Fitting an antibody to archaeal V-type ATP synthase subunit F

How can a binder grip a surface that mixes aromatic rings, opposite charges and small polar groups? This site on subunit F of an archaeal V-type ATP synthase sets tyrosines among glutamates, an arginine and serines, and any polar group that gives up water needs a suitable partner in return.

Target sequence: MDIVVVGEENFTIGFRLAGVKRSIYAQYPEEYERALDGLLTDATAGIVIIPHHILHELSSSLRRRIEETTQPVVFPVGEKRNIDIKNQIIKVVGVDLWK

Starting antibody Fv: VH: QVQLTESGPGLVAPSQSLSITCTVSGFDDTNYAVHWVRQPPGKGLEWLVVIWRGNGKHYNSALKSRLSISKDNSKSQVFLKMNSLQTDDTAMYYCAREFTMAYWGQGTTLTVSS VL: DIELTQSPATLSVTPGDSVSLSCRASQSVDNRVHWYQQKSHESPRLLIKYASELESGIPSRFSGSGSGTDFTLSINSVETEDFGMYFCQQSREPPFTFGGGTKLEIK

Computed backbone of the complex, before any changes:
């Protein structure tokens, strides 16, 4: 199961430096929805990280799917250090994916 | 099926303001942005502005001082206002839905003439 | 602003010919180029999104390719309903500019 980060370079770079290997560039709301629609049907996607501010731009049906899904788990992230996010992911997945 | 209909004044005098409305019908729980695009007679397409679901906006910088966009979600309408009209603002005005503009209205003609 | 230069300005062909239309961006736009068809007295119609993705309902004789600054729309075996104007557009950054268009006309 992969960790995938979605966003602009300034959002994704910290996660990539912390060892997240999959990233998808998105800038505009429909690009986020396109990425999330694909990831919600991706059997290899375990955790998907998105900027918190995009949530109010998503359709109501997509927001509901995100809340209901257990694979992938979608994590909206504001201003956080990479170490804090890594620990939160380990708690959800039960393994350290950076090893 | 998603349909868009533009409505506007048709003919306006120079220095006046344009107000045109895009009415969107069909299922509205899809991801969409609404763009305004204009086309002068016999010429190409000029992108004007987009409004997102969450009220974010991006304007064509060359026209930003004269444009405003707003919406009324309860009526499924998007409004374009352009101030200080001149004759070179004469064009067909289209609204288009989705970021990649998959749905277009039929357009409304604006003529700016004395 | 990002300029899109389309070439040729006019392309005269016989039905059955295969053609390619060029769109060049003044700076990299990754894959954020979309192609539209506009027939006389009609609204534009989306053909290709994100350089190479065929929009639902568009005939498979249309295809797109390219990334960065150079993009191509290809039409295999042009049909009579394909004559009209073709525009590229970039969506990398506002203003989301269109190219000047290529007119596809019967020879």
């Amino acid at each position: 199961m992969d960790i995938v980060v979605v966003g602009e370079e300034n959002f994704t770079i910290g996660f990539r430096l912390a060892g997240v290997k999959r990233s998808i560039y998105a800038q505009y709301p429909e690009e986020y929805e396109r990425a999330l629609d694909g990831l919600l049907t991706d059997a290899t996607a375990g955790i998907v990280i998105i900027p918190h501010h995009i949530l109010h731009e998503l359709s109501s049906s997509l927001r509901r799917r995100i809340e209901e899904t257990t694979q992938p788990v979608v994590f909206p992230v504001g201003e956080k250090r990479n170490i804090d996010i890594k620990n939160q992911i380990i708690k959800v997945v039960g393994v350290d994916l950076w090893k | 099926q998603v349909q868009l209909t533009e409505s506007g004044p048709g003919l306006v005098a120079p220095s006046q303001s344009l107000s045109i409305t895009c009415t969107v019908s069909g299922f509205d729980d899809t991801n969409y942005a609404v763009h305004w695009v204009r086309q002068p007679p016999g010429k190409g397409l000029e992108w004007l502005v987009v409004i997102w679901r969450g009220n974010g906006k991006h304007y064509n910088s060359a026209l930003k001082s004269r444009l405003s966009i707003s919406k009324d979600n309860s009526k499924s309408q998007v409004f374009l206002k352009m101030n200080s009209l001149q004759t070179d603002d004469t064009a067909m005005y289209y609204c288009a839905r989705e970021f990649t503009m998959a749905y277009w209205g039929q357009g409304t003609t604006l003529t700016v003439s004395s | 602003d990002i300029e899109l230069t389309q070439s040729p300005a006019t392309l005269s062909v016989t039905p059955g010919d295969s053609v390619s239309l060029s769109c060049r961006a003044s700076q990299s736009v990754d894959n954020r180029v979309h192609w539209y068809q506009q027939k006389s007295h009609e609204s534009p119609r989306l053909l290709i999104k994100y350089a190479s993705e065929l929009e639902s309902g568009i005939p498979s004789r249309f295809s797109g390719s390219g990334s960065g600054t150079d993009f191509t729309l290809s039409i295999n075996s042009v049909e009579t309903e394909d004559f009209g104007m073709y525009f590229c557009q970039q969506s990398r950054e506002p203003p989301f500019t269109f190219g000047g268009g290529t007119k596809l006309e019967i020879k």

All structures and binding outcomes here come from computation rather than measurement. Antibody residues are marked HC (heavy chain) or LC (light chain) and numbered sequentially along each chain, while unmarked residues are the target's. Each candidate is built from, and compared with, the best design so far, called the baseline.

LC Glu93, in CDR-L3, only grazes the target's Tyr28. Is LC p.Glu93Ile expected to increase affinity? Yes, an increase is expected, and this candidate becomes the baseline. Isoleucine also only grazes Tyr28, and elsewhere polar links to Gln27, Glu33 and Ser61 are lost, so the contacts do not explain the gain.

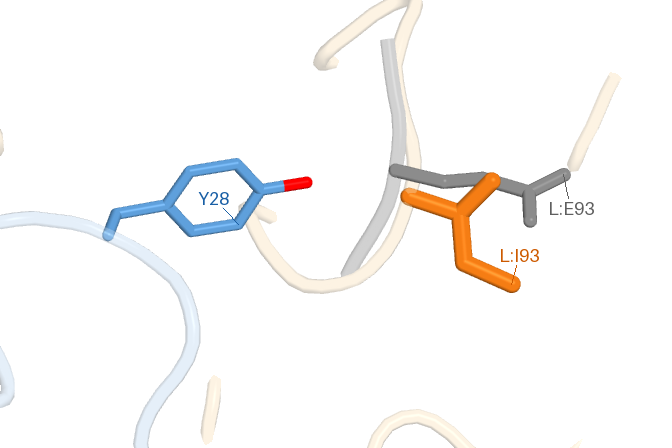
LC p.Glu93Ile beside Tyr28, with the old side chain gray, the new one orange and the target blue. Here and below, any dashes link polar atoms that lie close in one sampled model; only those that persist from model to model count as bonds in the text.

LC Phe96, also in CDR-L3, rests against Tyr28. Does LC p.Phe96Tyr damage the interface? Yes, binding likely suffers badly. No reliable bound arrangement emerges, so new contacts cannot be read. The added hydroxyl may lack room or a polar partner where the rings meet.

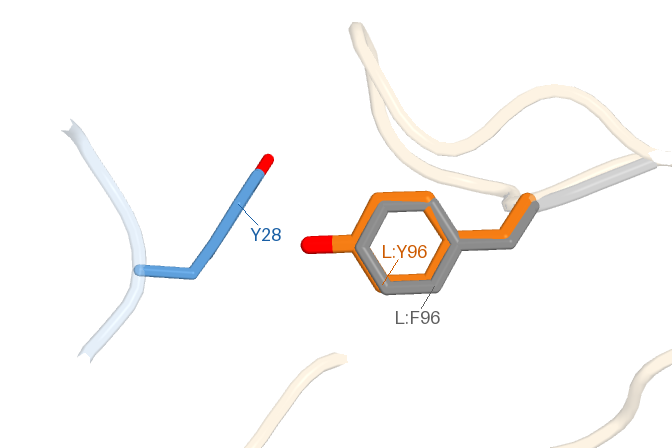
LC p.Phe96Tyr near Tyr28, with the candidate laid onto the baseline's pose.

LC Asp30, in CDR-L1, has no lasting contact with the target. Does the LC p.Asp30Arg candidate hold on more tightly? Seemingly not; its predicted grip stays similar, and the baseline stands. The longer arginine reaches Tyr25 and HC Phe99 meets Glu31, but HC Arg53 loses its backbone hydrogen bond to Glu57. These changes may cancel out.

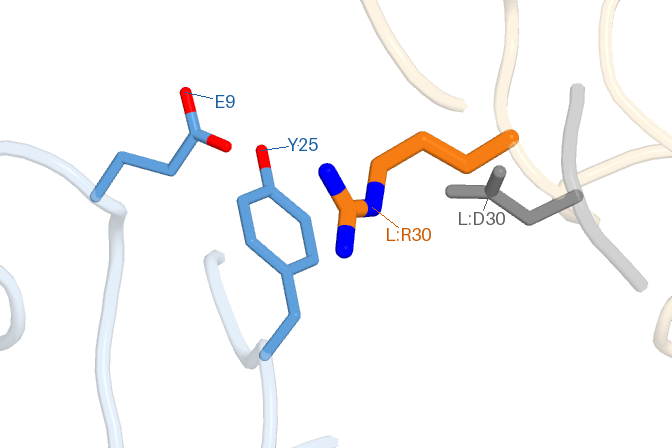
LC p.Asp30Arg with the target's Glu9 and Tyr25.

HC Asp29, in CDR-H1, lies against Ser60, hydrogen bonding to it and to the backbone of Ser60 and Ser61. What does HC p.Asp29Leu do to the interaction? It is predicted to loosen it greatly, leaving no trustworthy pose. A greasy side chain probably suits this polar edge poorly, and it may also alter the antibody loop's shape.

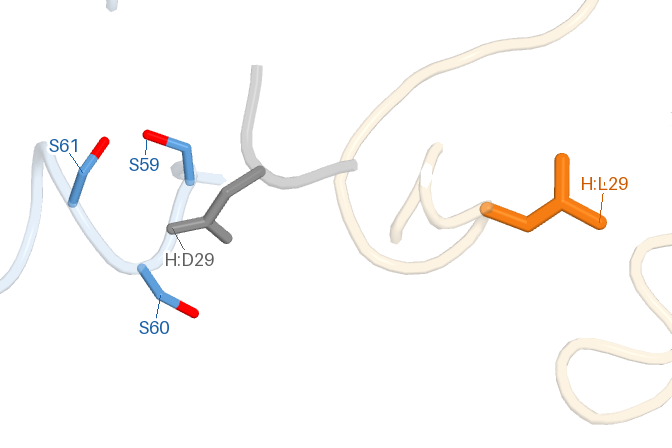
HC p.Asp29Leu near Ser59, Ser60 and Ser61, laid onto the baseline's pose.

HC His58, in CDR-H2, sits against Tyr28. True or false: with HC p.His58Leu, the antibody no longer binds as well as the baseline? False; it is predicted to bind better, and the swap is kept. Leucine still meets Tyr28, and the HC Gly56 backbone gains a hydrogen bond to Glu57. A nonpolar side chain plausibly covers the ring at a smaller cost in shed water.

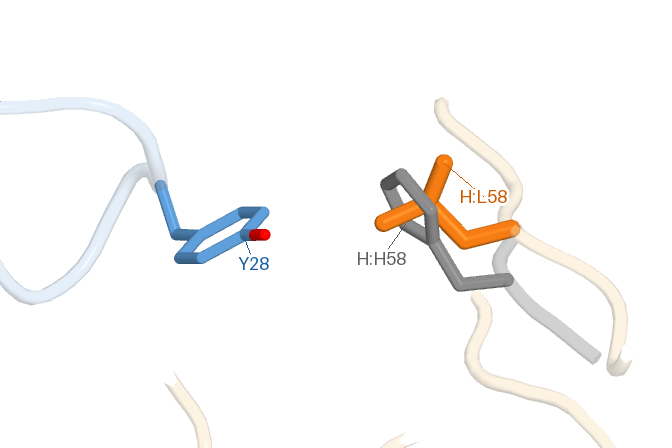
HC p.His58Leu beside the target's Tyr28.

HC Arg53, in CDR-H2, lies along Glu57 and Ser59, near the like-charged Arg63. It hydrogen bonds to the Leu58 backbone and, through its own backbone, to Glu57. Is HC p.Arg53Val expected to increase affinity? No; little change is expected, and the baseline stays. Valine retains only the backbone bond to Glu57, but relief from charge repulsion may offset the lost contacts.

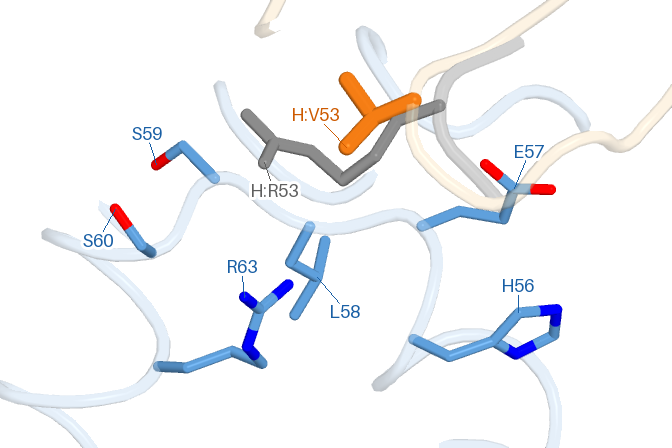
HC p.Arg53Val with His56 through Ser60 and Arg63.

LC Ile93 just brushes Tyr28. Can you tell whether LC p.Ile93Trp damages the interface? Binding likely holds, though the swap is not adopted. Tryptophan merely skims Tyr25, Gln27 and Tyr28, while HC Asp29 loses a hydrogen bond to Ser60. The extra bulk seems to find no snug place to settle.

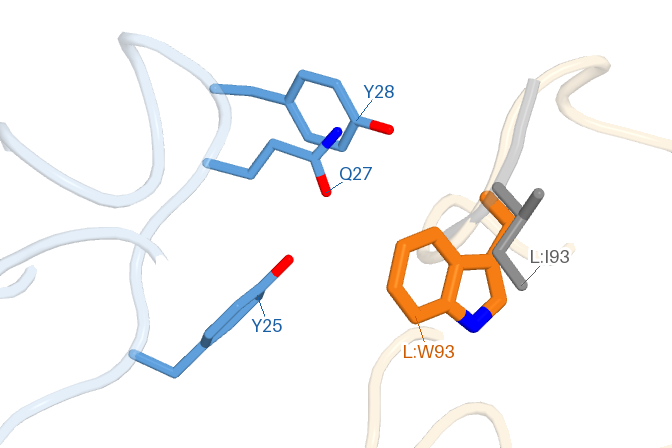
LC p.Ile93Trp with Tyr25, Gln27 and Tyr28.

HC Asn31, in CDR-H1, grazes Glu30 and Glu33, and HC Arg53 contacts Glu57 through Ser59. LC Asp30 has no steady partner, and LC Ile93 brushes Tyr28. Does a candidate combining HC p.Asn31Asp, HC p.Arg53Val, LC p.Asp30Arg and LC p.Ile93Arg hold on more tightly? Seemingly yes; predicted binding improves, and all four swaps enter the baseline.

HC Asp31 rests on Ser59 and hydrogen bonds to Ser60, as HC Asp29 gives up its own bond to that serine. HC Val53 keeps the packing and backbone bond with Glu57 without placing a charge near Arg63. LC Arg30 lies against Tyr25, LC Arg93 grazes Tyr28, and the LC Arg92 backbone gains a bond to Gln27. Better charge placement may contribute, but no single swap can take the credit.

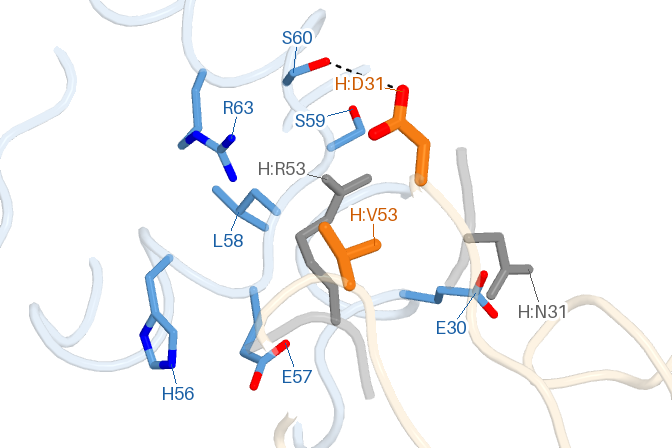
HC p.Arg53Val and HC p.Asn31Asp with Glu30, His56 through Ser60, and Arg63.

LC Arg32, in CDR-L1, lies against Tyr25, hydrogen bonds to its backbone and forms a salt bridge with Glu31. What does LC p.Arg32Phe do to the interaction? It loosens the modelled interaction sharply. Phenylalanine touches both residues but supplies neither polar link, suggesting that packing alone is insufficient here.

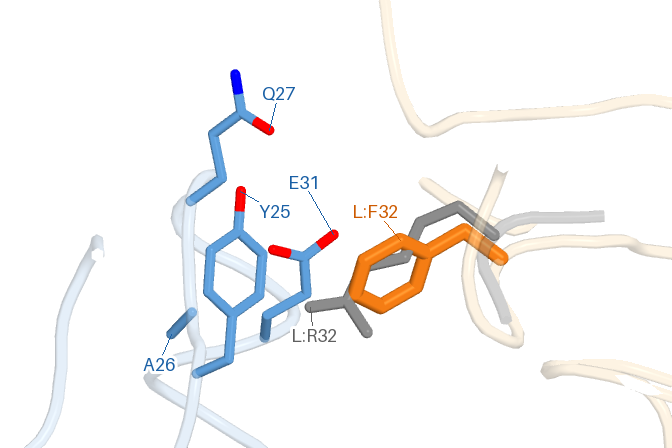
LC p.Arg32Phe with Tyr25, Ala26, Gln27 and Glu31.

HC Asn55, in CDR-H2, makes only glancing contact with Glu57. True or false: with HC p.Asn55Gly, binding falls short of the baseline? True, weaker binding is predicted. Glycine has the same faint contact, so the contacts offer no explanation. Added flexibility might unsettle a loop whose backbone engages Glu57.

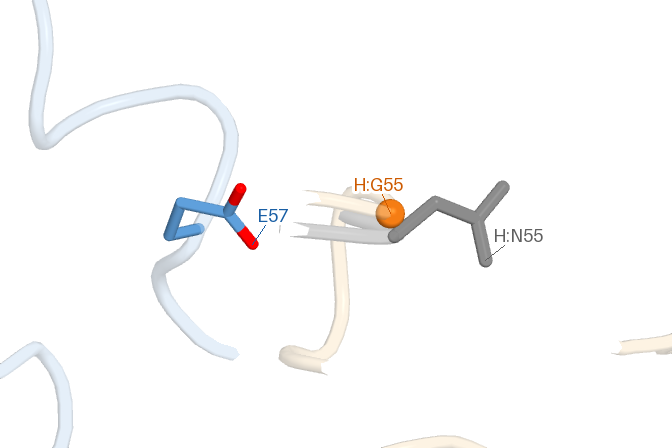
HC p.Asn55Gly beside the target's Glu57.

LC Arg30 and LC Arg32 meet Tyr25, and the latter also pairs with Glu31. LC Glu53, in CDR-L2, forms a salt bridge with Arg34, while LC Ser91, in CDR-L3, skims Tyr28. Are LC p.Arg30Tyr, LC p.Arg32Tyr, LC p.Glu53Gln and LC p.Ser91Met together expected to increase affinity? No; a large decrease is expected.

LC Tyr32 touches and hydrogen bonds to Glu31, but LC Tyr30 and LC Gln53 find no steady partners. LC Met91 only skims Tyr28, and LC Arg92 loses its backbone bond to Gln27. Removing the salt bridges is a plausible cause, though the swaps' effects cannot be separated.

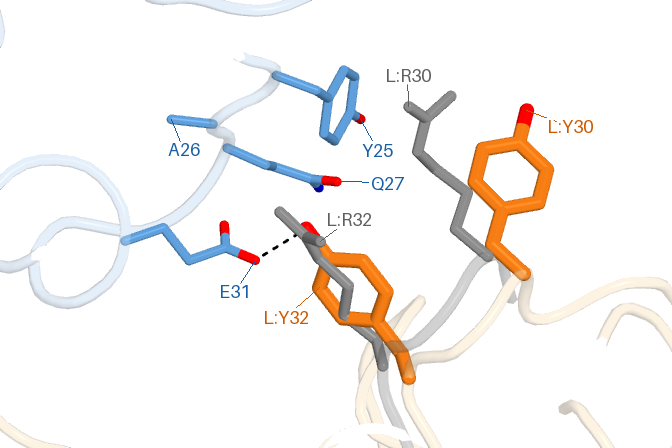
LC p.Arg32Tyr and LC p.Arg30Tyr with Tyr25, Ala26, Gln27 and Glu31.

In CDR-H2, HC Trp52 covers Tyr28 and Pro29, and the HC Gly54 backbone bonds to Glu57. HC Ala33, in CDR-H1, brushes Glu30, as LC Arg93 does Tyr28. Does combining HC p.Ala33Asn, HC p.Trp52Ile, HC p.Gly54Asn and LC p.Arg93Phe damage the interface? Yes, binding likely suffers severely, and the antibody cannot be placed with confidence. Losing the broad tryptophan ring or distorting the glycine-rich loop could be responsible, but neither is isolated here.

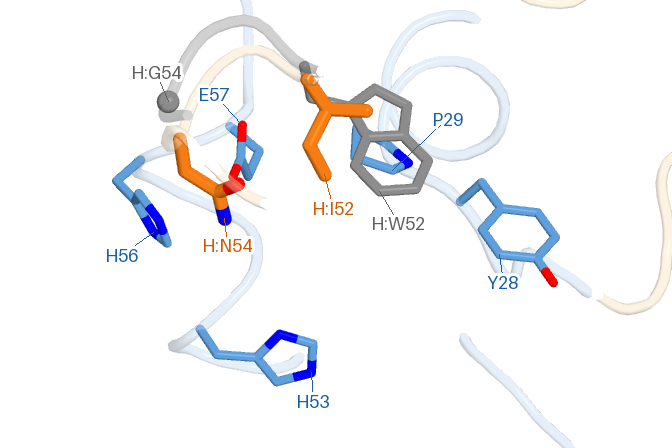
HC p.Trp52Ile and HC p.Gly54Asn near Tyr28, Pro29 and Glu57, laid onto the baseline's pose.

HC Glu98, in CDR-H3, grazes Glu30. LC Arg30 rests on Tyr25, while LC Arg93 brushes Tyr28 and LC Phe96 presses against it. Does a candidate with HC p.Glu98Asp, LC p.Arg30Tyr, LC p.Arg93Ser and LC p.Phe96Ser hold on more tightly? Seemingly not; its computed grip loosens greatly.

None of the new residues keeps a steady contact. LC Arg92 gains packing against Tyr25 but loses its backbone bonds to Gln27 and Tyr28. Shrinking the CDR-L3 side chains may leave Tyr28 poorly supported, although any of the swaps could contribute.

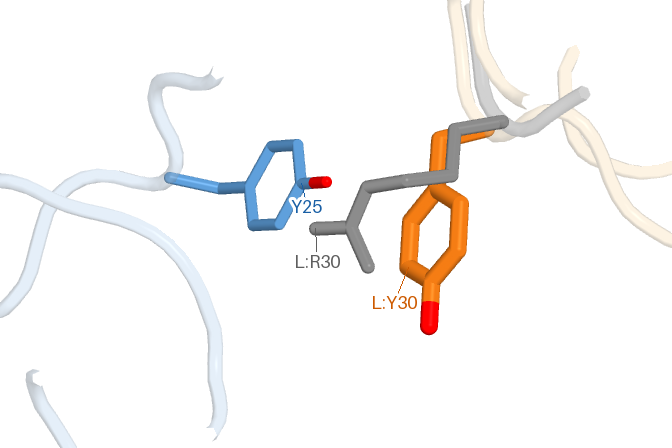
LC p.Arg30Tyr beside the target's Tyr25.

HC Gly54 engages Glu57 through a backbone hydrogen bond. What does HC p.Gly54Arg do to the interaction? It is predicted to loosen it. Arginine lies against Glu57 and Leu58, and HC Phe99 gains contact with Glu31, but the new charge approaches Arg63. The backbone bonds from HC positions 54 and 56 to Glu57 disappear, as does the bond from HC Asp31 to Ser60. Repulsion and lost hydrogen bonds probably outweigh the added packing.

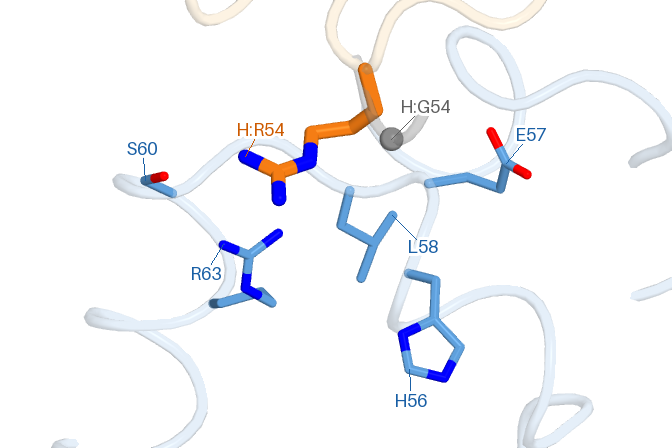
HC p.Gly54Arg with His56, Glu57, Leu58, Ser60 and Arg63.

HC Ala33 brushes Glu30, HC Trp52 covers Tyr28 and Pro29, and HC Val53 holds Glu57. HC Phe99, in CDR-H3, meets Tyr28 and Glu30, with a backbone bond to the latter. True or false: with HC p.Ala33Leu, HC p.Trp52Ile, HC p.Val53Trp and HC p.Phe99Glu, the antibody no longer binds as well as the baseline? True, it is predicted to bind far less well.

The modelled antibody moves to another surface. HC Leu33 meets Ile85, Gln88 and Val92; HC Ile52 meets Phe75, Val77 and Ile89; and HC Glu99 meets Lys91 and Val92. HC Trp53 has no steady partner. Stripping rings from around Tyr28 and adding an acid near Glu30 may together disfavor the original site.

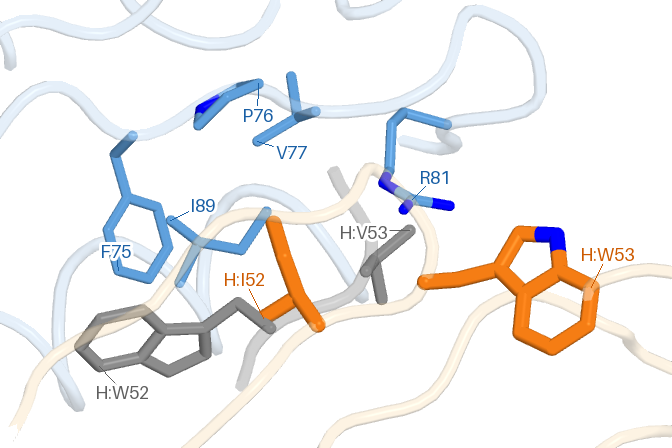
HC p.Trp52Ile and HC p.Val53Trp near Phe75, Val77 and Ile89, with the baseline laid onto the candidate's pose.

The best design overall carries HC p.Asn31Asp, HC p.Arg53Val, HC p.His58Leu, LC p.Asp30Arg and LC p.Glu93Arg. It is predicted to bind far better than the starting antibody, with moderate confidence in its modelled interface.

Its sequence: VH: QVQLTESGPGLVAPSQSLSITCTVSGFDDTDYAVHWVRQPPGKGLEWLVVIWVGNGKLYNSALKSRLSISKDNSKSQVFLKMNSLQTDDTAMYYCAREFTMAYWGQGTTLTVSS VL: DIELTQSPATLSVTPGDSVSLSCRASQSVRNRVHWYQQKSHESPRLLIKYASELESGIPSRFSGSGSGTDFTLSINSVETEDFGMYFCQQSRRPPFTFGGGTKLEIK

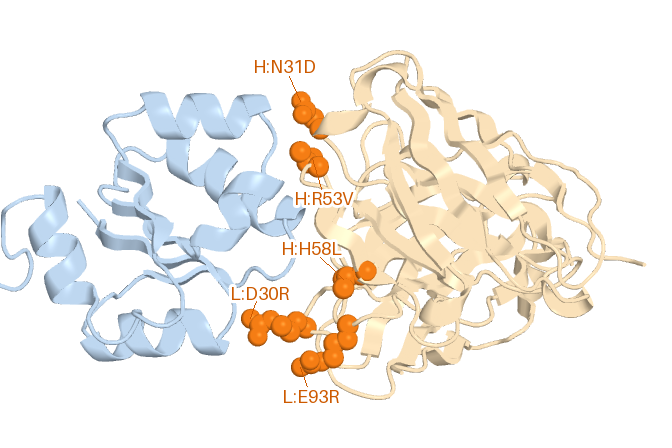
The final complex, with the target pale blue, the antibody pale orange and side chains that differ from the start as orange spheres.

What does this target want from a binder? The predictions favor a nonpolar surround for Tyr28, made of rings at HC 52, HC 99 and LC 96 and leucine at HC 58. Beside it, they favor arginine at LC 32 for Glu31 and the Tyr25 backbone. The best design also pairs LC Glu53 with Arg34 and uses LC Arg92 to hydrogen bond with Tyr25, Gln27 and Tyr28, though neither position is tested alone.

At the polar edge, the predictions favor a compact CDR-H2 that offers the backbone of HC 53, 54 and 56 to Glu57, with glycine at HC 54 and asparagine at HC 55. HC Asp31 near Ser60 and LC Arg30 on Tyr25 are favored as part of a combination, while HC 53 and LC 93 tolerate quite different side chains. The predictions argue against a hydroxyl on the LC 96 ring, an aromatic residue at LC 32, leucine at HC 29, a bulky positive charge at HC 54, and combinations that strip the rings from around Tyr28.